# Tuning a minibinder against GrlR

The target was GrlR, a negative regulator of type III secretion from Acetobacter.

Target sequence: MHMEDGLYAVNFSTANDSGSGVFYVRNNIIRGGDSGMAYFGSYSEDQNGNILGVLRISTHDSSVTSVFGPQAKDFDLIVKGQHNSGNLNLTAIAPDLGNASMKITGRRLLG

Starting design: MTFEERKEIKKENLKEIMKSLGKEGGEKRVRGFVKLYRAHLIRLGEMGYDKEEVETNLEAVIEAFEEFLKEYRAENN

Structure prediction before any mutation:
């Protein structure tokens, strides 16, 4: 029932853009990235699969534009939503980018 | 963005978290999230992220939570 340690693939989108990445979960800590951004953060999960977390998103390739646009280079996301059997359905917001929001879907990869 | 703007946005976010997770145990869940957010910011500071940004956001999270609790308890007690 809990979000298991391991590797997850994610797809994320805003109204105007989308992308994908991977992250690794270990002991409720998240580390990951995509072609332009690195992810670092943590989360908690309750008895009903409710996820609540916070992530730092940092650019590692200045030539790649975030789905939030070219100004979004180093910011926190507040993440909330559901985990069910290795599948994630989440919404994230960036408080310091005017509460810009994105949808995130994810799945646990084999391994 | 001013400190007051950062604090108000974070308070709004805590209210939305409470709303999305339902009322049962909601104060406890928001308190847990605030603990997680504080730990996240502390770790960013330890990793060498901008000290001023980290300290400002820590202060804003703490004050936002205290104001959230005051308002929540006034509405539900």
């Amino acid at each position: 029932m809990h979000m298991e340690d391991g590797l997850y693939a994610v797809n994320f989108s805003t109204a105007n853009d989308s992308g994908s990445g991977v992250f690794y979960v270990r002991n409720n800590i998240i580390r990951g990235g995509d072609s332009g951004m690195a992810y670092f953060g943590s989360y908690s999960e309750d008895q009903n699969g409710n996820i609540l977390g916070v992530l730092r998103i940092s650019t590692h390739d200045s030539s790649v534009t975030s789905v939030f646009g070219p100004q979004a280079k180093d910011f926190d996301l507040i993440v909330k939503g559901q985990h069910n059997s290795g599948n994630l359905n989440l919404t994230a917001i960036a408080p310091d980018l005017g509460n810009a929001s994105m949808k995130i879907t994810g799945r646990r990869l084999l391994g | 963005m001013t400190f007051e703007e950062r604090k108000e946005i974070k308070k709004e976010n805590l209210k939305e978290i409470m709303k999305s997770l339902g009322k049962e145990g909601g104060e406890k869940r928001v308190r847990g999230f605030v603990k997680l957010y504080r730990a996240h910011l502390i770790r960013l500071g330890e990793m060498g992220y901008d000290k001023e940004e980290v300290e400002t956001n820590l202060e804003a999270v703490i004050e936002a939570f205290e104001e959230f609790l005051k308002e929540y308890r006034a509405e539900n007690n």

The 77-residue binder laid two helices across a sheet of the target. Helix 1 met the target loop holding P95 and D96, while helix 2 ran over the strands bearing the target's F40, L52, V54, R56 and I78. From helix 3, the binder's E53 paired with the target's R56.

All structures here were predicted, and every verdict on binding was computed from them rather than measured. Each design was made from the best one so far, the incumbent, and compared with it.

## 1. M1L/E12Q/N13R/Y37H

The binder's M1 grazed the target's P95 and D96, and E12 had no steady partner. N13 rested on the target's I78, and Y37 on its V54 and I78.

The binder bearing these swaps was predicted to engage the target far less tightly than the incumbent did. No reliable pose emerged. Disturbing both contacts with the target's I78 may have been costly, but no single swap could be blamed.

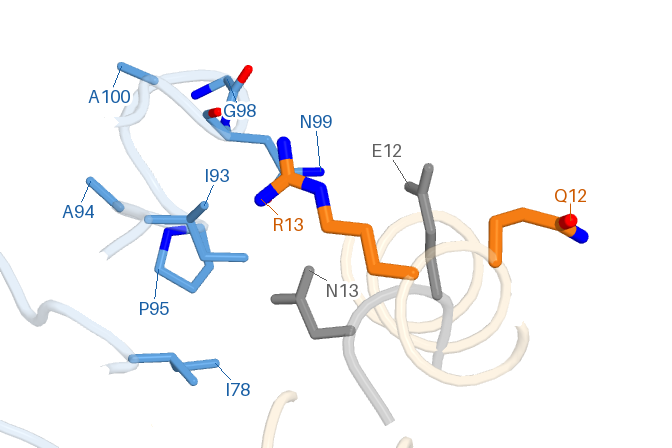
N13R and E12Q near the target's I78, P95 and N99, with old side chains in gray, new ones in orange and target residues in blue. Only one of the repeated predictions is pictured each time, with dashes for its possible hydrogen bonds; a bond that most other predictions lack is treated as absent in the text.

## 2. N13L/Y49R

The binder's N13 lay against the target's I78, while Y49 leaned on the target's R56 and hydrogen-bonded to its S58.

The change was predicted to hurt binding badly. The pose shifted, leaving L13 against the target's D96 and R49 only brushing its I29. An arginine may have been unwelcome beside the target's positive R56, though leucine's loss of hydrogen bonding could also have mattered.

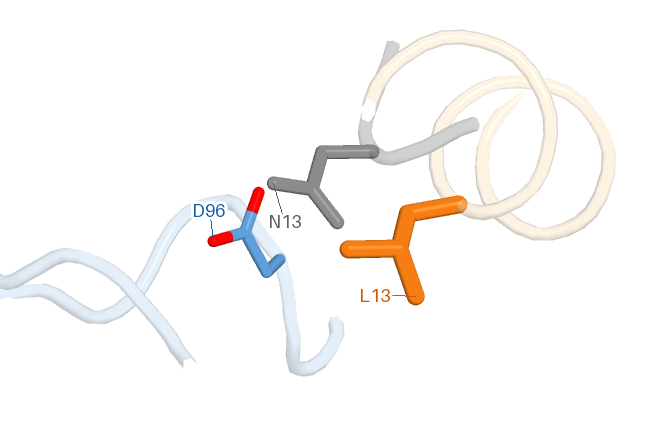
N13L with the target's D96.

## 3. N13Q

This swap lengthened the binder's N13, which touched the target's I78, by one carbon while keeping its amide.

Once it was made, the modelled interaction was strengthened, and this design became the incumbent. Q13 nestled against the target's P95, G98 and N99, hydrogen-bonding to N99. The binder's E16 also bonded to that residue, and its K10 and I17 settled onto the target's P95. The gain probably came from this closer fit of helix 1 to the loop.

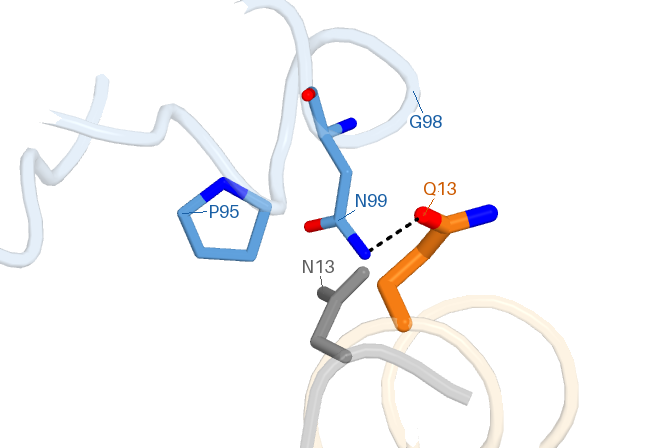
N13Q with the target's P95, G98 and N99.

## 4. L14F/L21I

The binder's L14 rested on the target's P95, and L21 on its L52.

With these swaps, the modelled complex seemed about as tightly bound, so the incumbent stayed. F14 kept the proline contact, while I21 only skimmed the target's L52 and K80. Both positions remained hydrophobic, which may explain the tolerance.

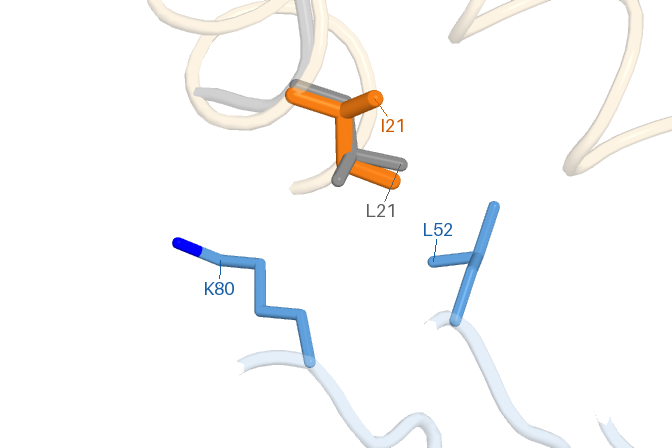
L21I with the target's L52 and K80.

## 5. F33M

The binder's F33, on helix 2, covered the target's L52 and I78.

The binder bearing F33M was predicted to engage the target much less tightly. It adopted a different pose, with M33 on the target's P95. A flexible, unbranched methionine may have seated poorly on the original hydrophobic patch.

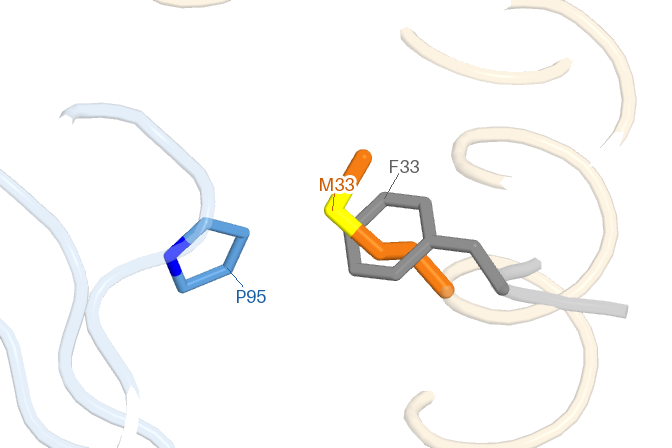
F33M with the target's P95.

## 6. L14W

Tryptophan replaced the binder's L14, which sat against the target's P95.

The swap was computed to hurt binding greatly. W14 still touched the proline and hydrogen-bonded to the target's D96, but in another pose. Since phenylalanine had been tolerated in design 4, the larger indole probably exceeded the available room.

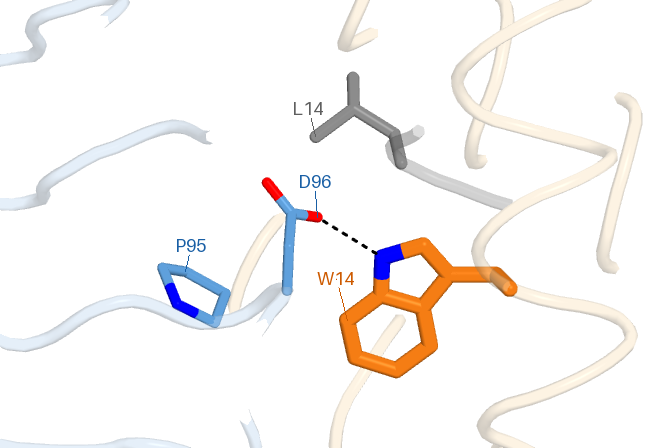
L14W with the target's P95 and D96.

## 7. E24D

The binder's E24 lay against the target's K80 and formed a salt bridge with it.

Once E24D was made, the predicted interaction was severely undermined. The binder docked differently, and D24 found no lasting partner. Aspartate kept the charge but was one carbon shorter, suggesting that reach mattered here.

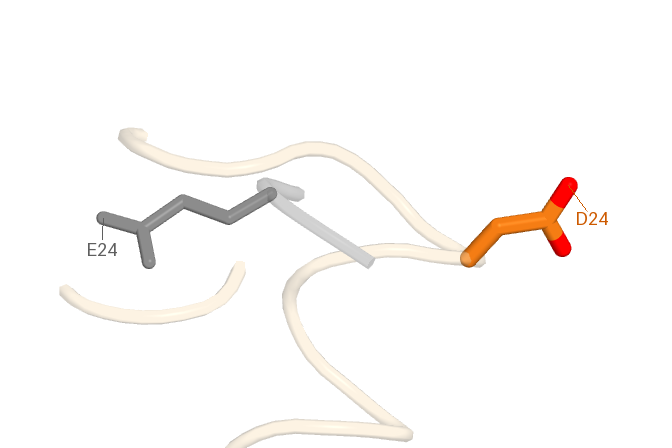
The binder's E24D swap in close-up.

## 8. L36T/M47Q

The binder's L36 spanned the target's S42, Y43, L52, G53 and V54, while M47 rested on its F40.

With both swaps, the modelled complex seemed far more loosely bound, and no dependable pose was found. Making two hydrophobic contacts more polar probably weakened the grip of helix 2, although their shares could not be separated.

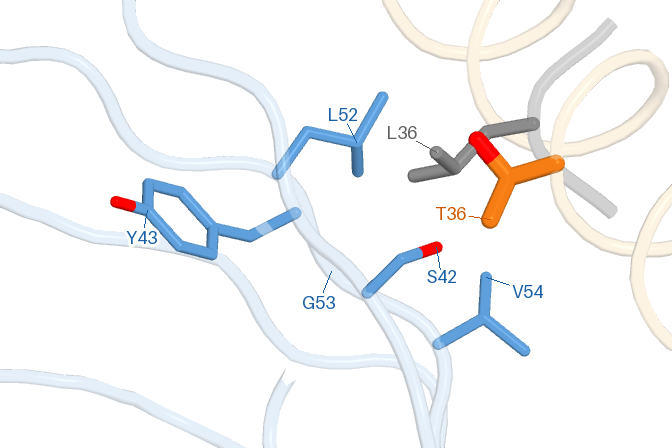
L36T with the target's S42, Y43, L52, G53 and V54.

## 9. G32E/E53V

The binder's G32 scarcely met the target's L52. E53 formed a salt bridge with the target's R56 but also sat near its negative D96.

The binder bearing this pair was predicted to engage the target more tightly and became the incumbent. E32 only grazed the target's L52, and V53 its R56. The binder's K10 gained a salt bridge to the target's D76, while also approaching the like-charged R56, and the binder's H40 lost its hydrogen bond to that aspartate. Relieving repulsion or replacing a glycine within a helix could each have helped.

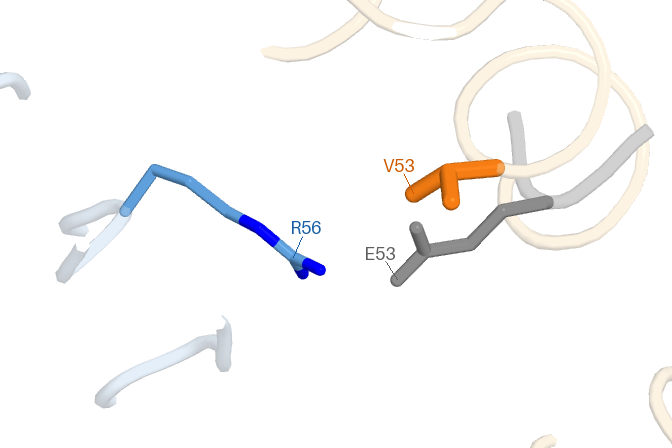
E53V with the target's R56.

## 10. R29L

The binder's R29 hydrogen-bonded to the backbone of the target's I51.

The swap was predicted to hurt binding sharply. L29 had no steady contact, the pose shifted, and the binder's K10 stopped packing against the target's P95 and D96. Leucine's side chain could not donate a hydrogen bond, so an anchor was probably lost.

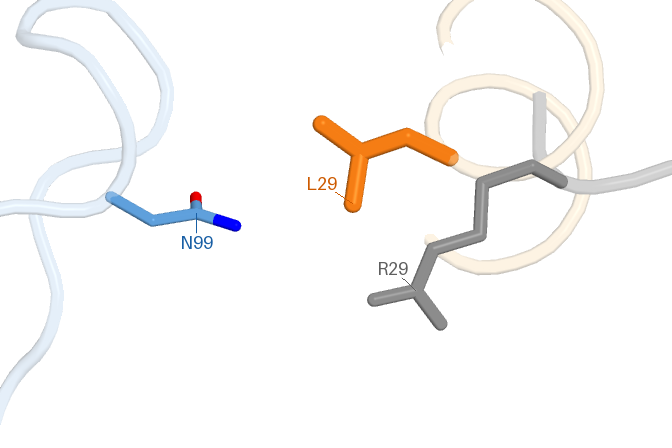
R29L with the target's N99.

## 11. Q13N/K28E

The binder's Q13 touched the target's P95, G98 and N99, whereas K28 had no regular partner.

Once these swaps were made, the predicted interaction was roughly preserved, and the incumbent stayed. N13 still reached the target's N99 and hydrogen-bonded to its P95 backbone, while E28 remained unengaged. In this background, either amide apparently served, so length alone did not explain design 3.

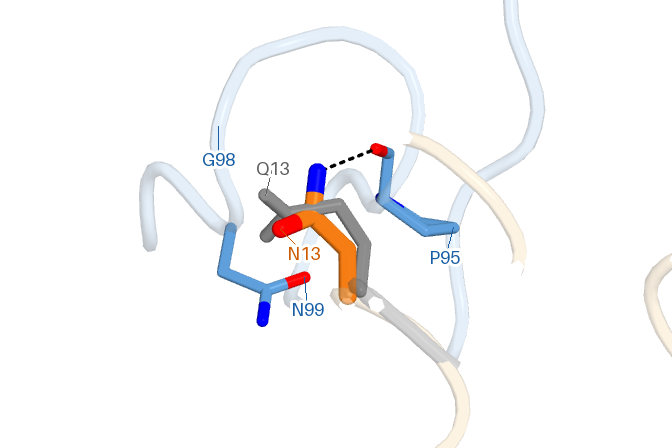
Q13N with the target's P95, G98 and N99.

## 12. Q13N/G22A

The binder's Q13, bonded to the target's N99, was shortened again, this time alongside a swap at G22, which made no steady contact.

With this pair, the modelled complex seemed about as tightly bound, and neither swap was kept. N13 repeated its contacts from design 11, and A22 stayed clear of the target, probably explaining why little changed.

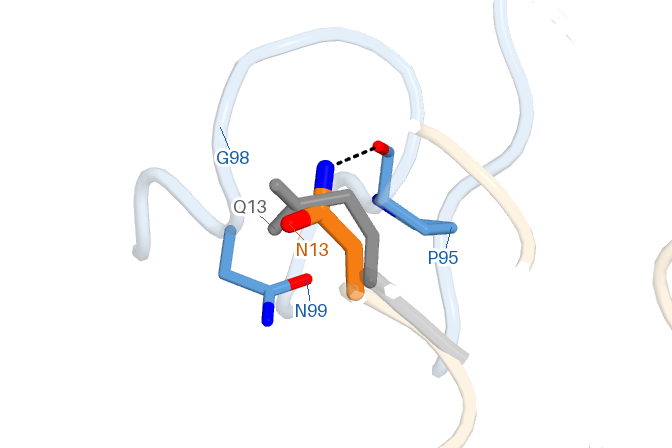
Q13N beside the target's P95, G98 and N99.

## 13. L21Y/L44E

The binder's L21 now only brushed the target's L52 and K80, while L44 lay on its F40 and R56.

The binder bearing these swaps was predicted to engage the target far less tightly. In a shifted pose, Y21 met the target's N50. E44 formed a salt bridge with the target's R56 but left its F40 and sat near its negative D76. Lost hydrophobic packing and new repulsion may have outweighed the bridge, though the bulky tyrosine could have contributed.

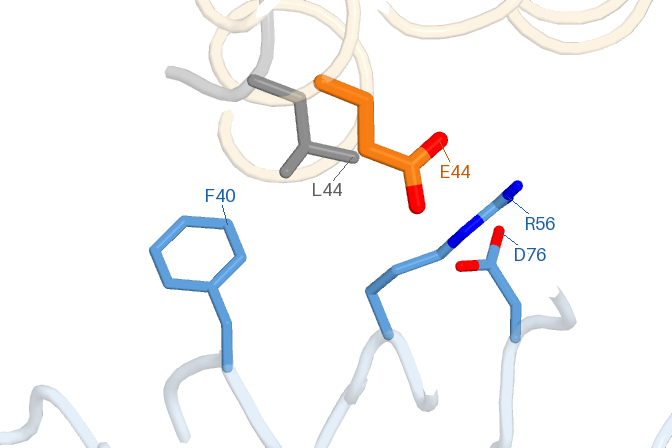
L44E with the target's F40, R56 and D76.

## 14. Q13N/E16Q/F33L/N57S

The binder's Q13 and E16 both hydrogen-bonded to the target's N99. F33 now covered the target's V54 and I78, and N57 skimmed its R56 and D76.

The combined change was predicted to help binding, and all four swaps entered the incumbent. N13 and Q16 both bonded to the target's N99, L33 sat on its L52 and I78, and S57 grazed its D76. The binder's H40 and Y49 regained hydrogen bonds to the target's D76 and S58, respectively. Smaller side chains may have let helix 2 settle better. Because Q13N had looked neutral in two pairings, the other swaps were likelier contributors, but none was isolated.

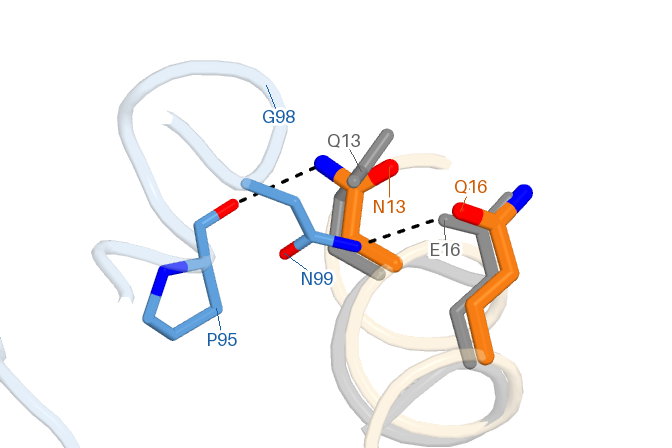
Q13N and E16Q with the target's P95, G98 and N99.

## 15. V53I

The binder's V53 made only glancing contact with the target's R56.

Once V53I was made, the predicted interaction was essentially preserved, so the incumbent stayed. I53 touched that arginine just as lightly, and its extra carbon apparently added little.

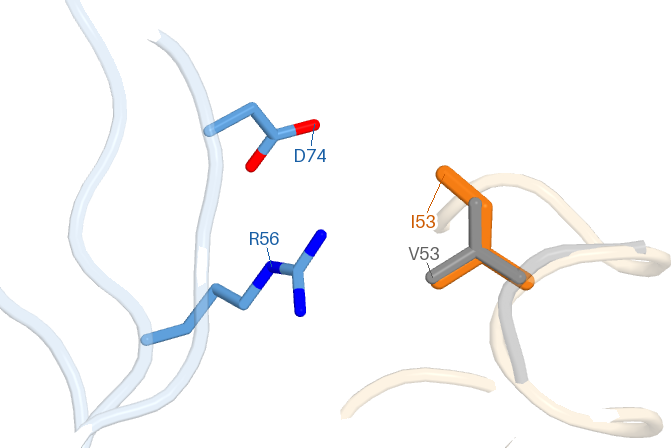
V53I with the target's R56 and D74.

## 16. L36I

The binder's L36 still spanned the target's S42, Y43, L52, G53 and V54.

With L36I, the modelled complex seemed about as tightly bound, and the swap was not kept. I36 gave up the target's S42 and Y43 but held the other three, suggesting that hydrophobic cover there was sufficient.

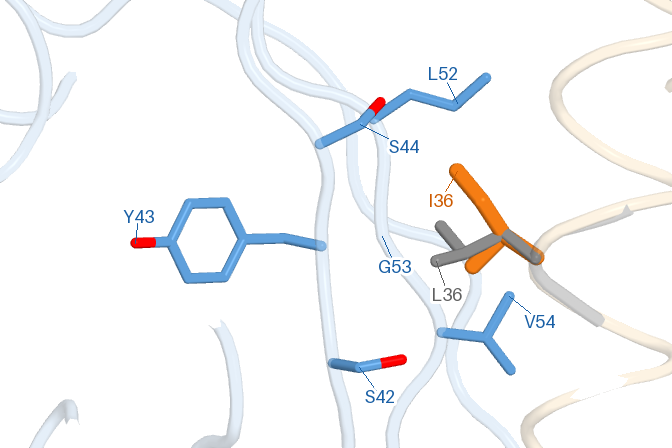
L36I with the target's S42, Y43, S44, L52, G53 and V54.

## The best design

Design 14 was the best overall, with a confidently modelled interface and far better predicted binding than the start. Position 13 had returned to asparagine, leaving E16Q/G32E/F33L/E53V/N57S as the net change.

Final sequence: MTFEERKEIKKENLKQIMKSLGKEGGEKRVRELVKLYRAHLIRLGEMGYDKEVVETSLEAVIEAFEEFLKEYRAENN

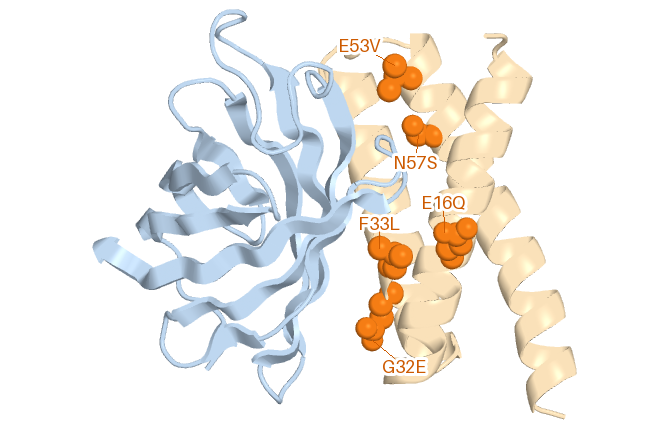
The final complex, with the target in pale blue, the binder in pale orange and side chains differing from the start as orange spheres.

## What this target wants

The predictions favored a hydrophobic face on helix 2: leucine or phenylalanine at binder position 33 over the target's L52 and I78, leucine or isoleucine at 36 over its G53 and V54, and L44 and M47 on its F40. Beside these, the binder's Y37 and H40 hydrogen-bonded to the target's D76, and Y49 to its S58.

On helix 1, they favored amides at binder positions 13 and 16 for the target's N99, with leucine or phenylalanine at 14 and isoleucine at 17 against its P95. Long charged side chains completed the interface: the binder's K10 for the target's D76 and D96, E24 for its K80, and R29 for its I51 backbone. Binder position 53 accepted valine or isoleucine and needed no salt bridge.

The predictions argued against the binder swaps L14W, E24D, R29L and F33M, each very costly alone. Polar swaps at 36, 44 and 47, histidine at 37, arginine at 49, tyrosine at 21, and leucine or arginine at 13 also looked risky, although these were tried only in combinations.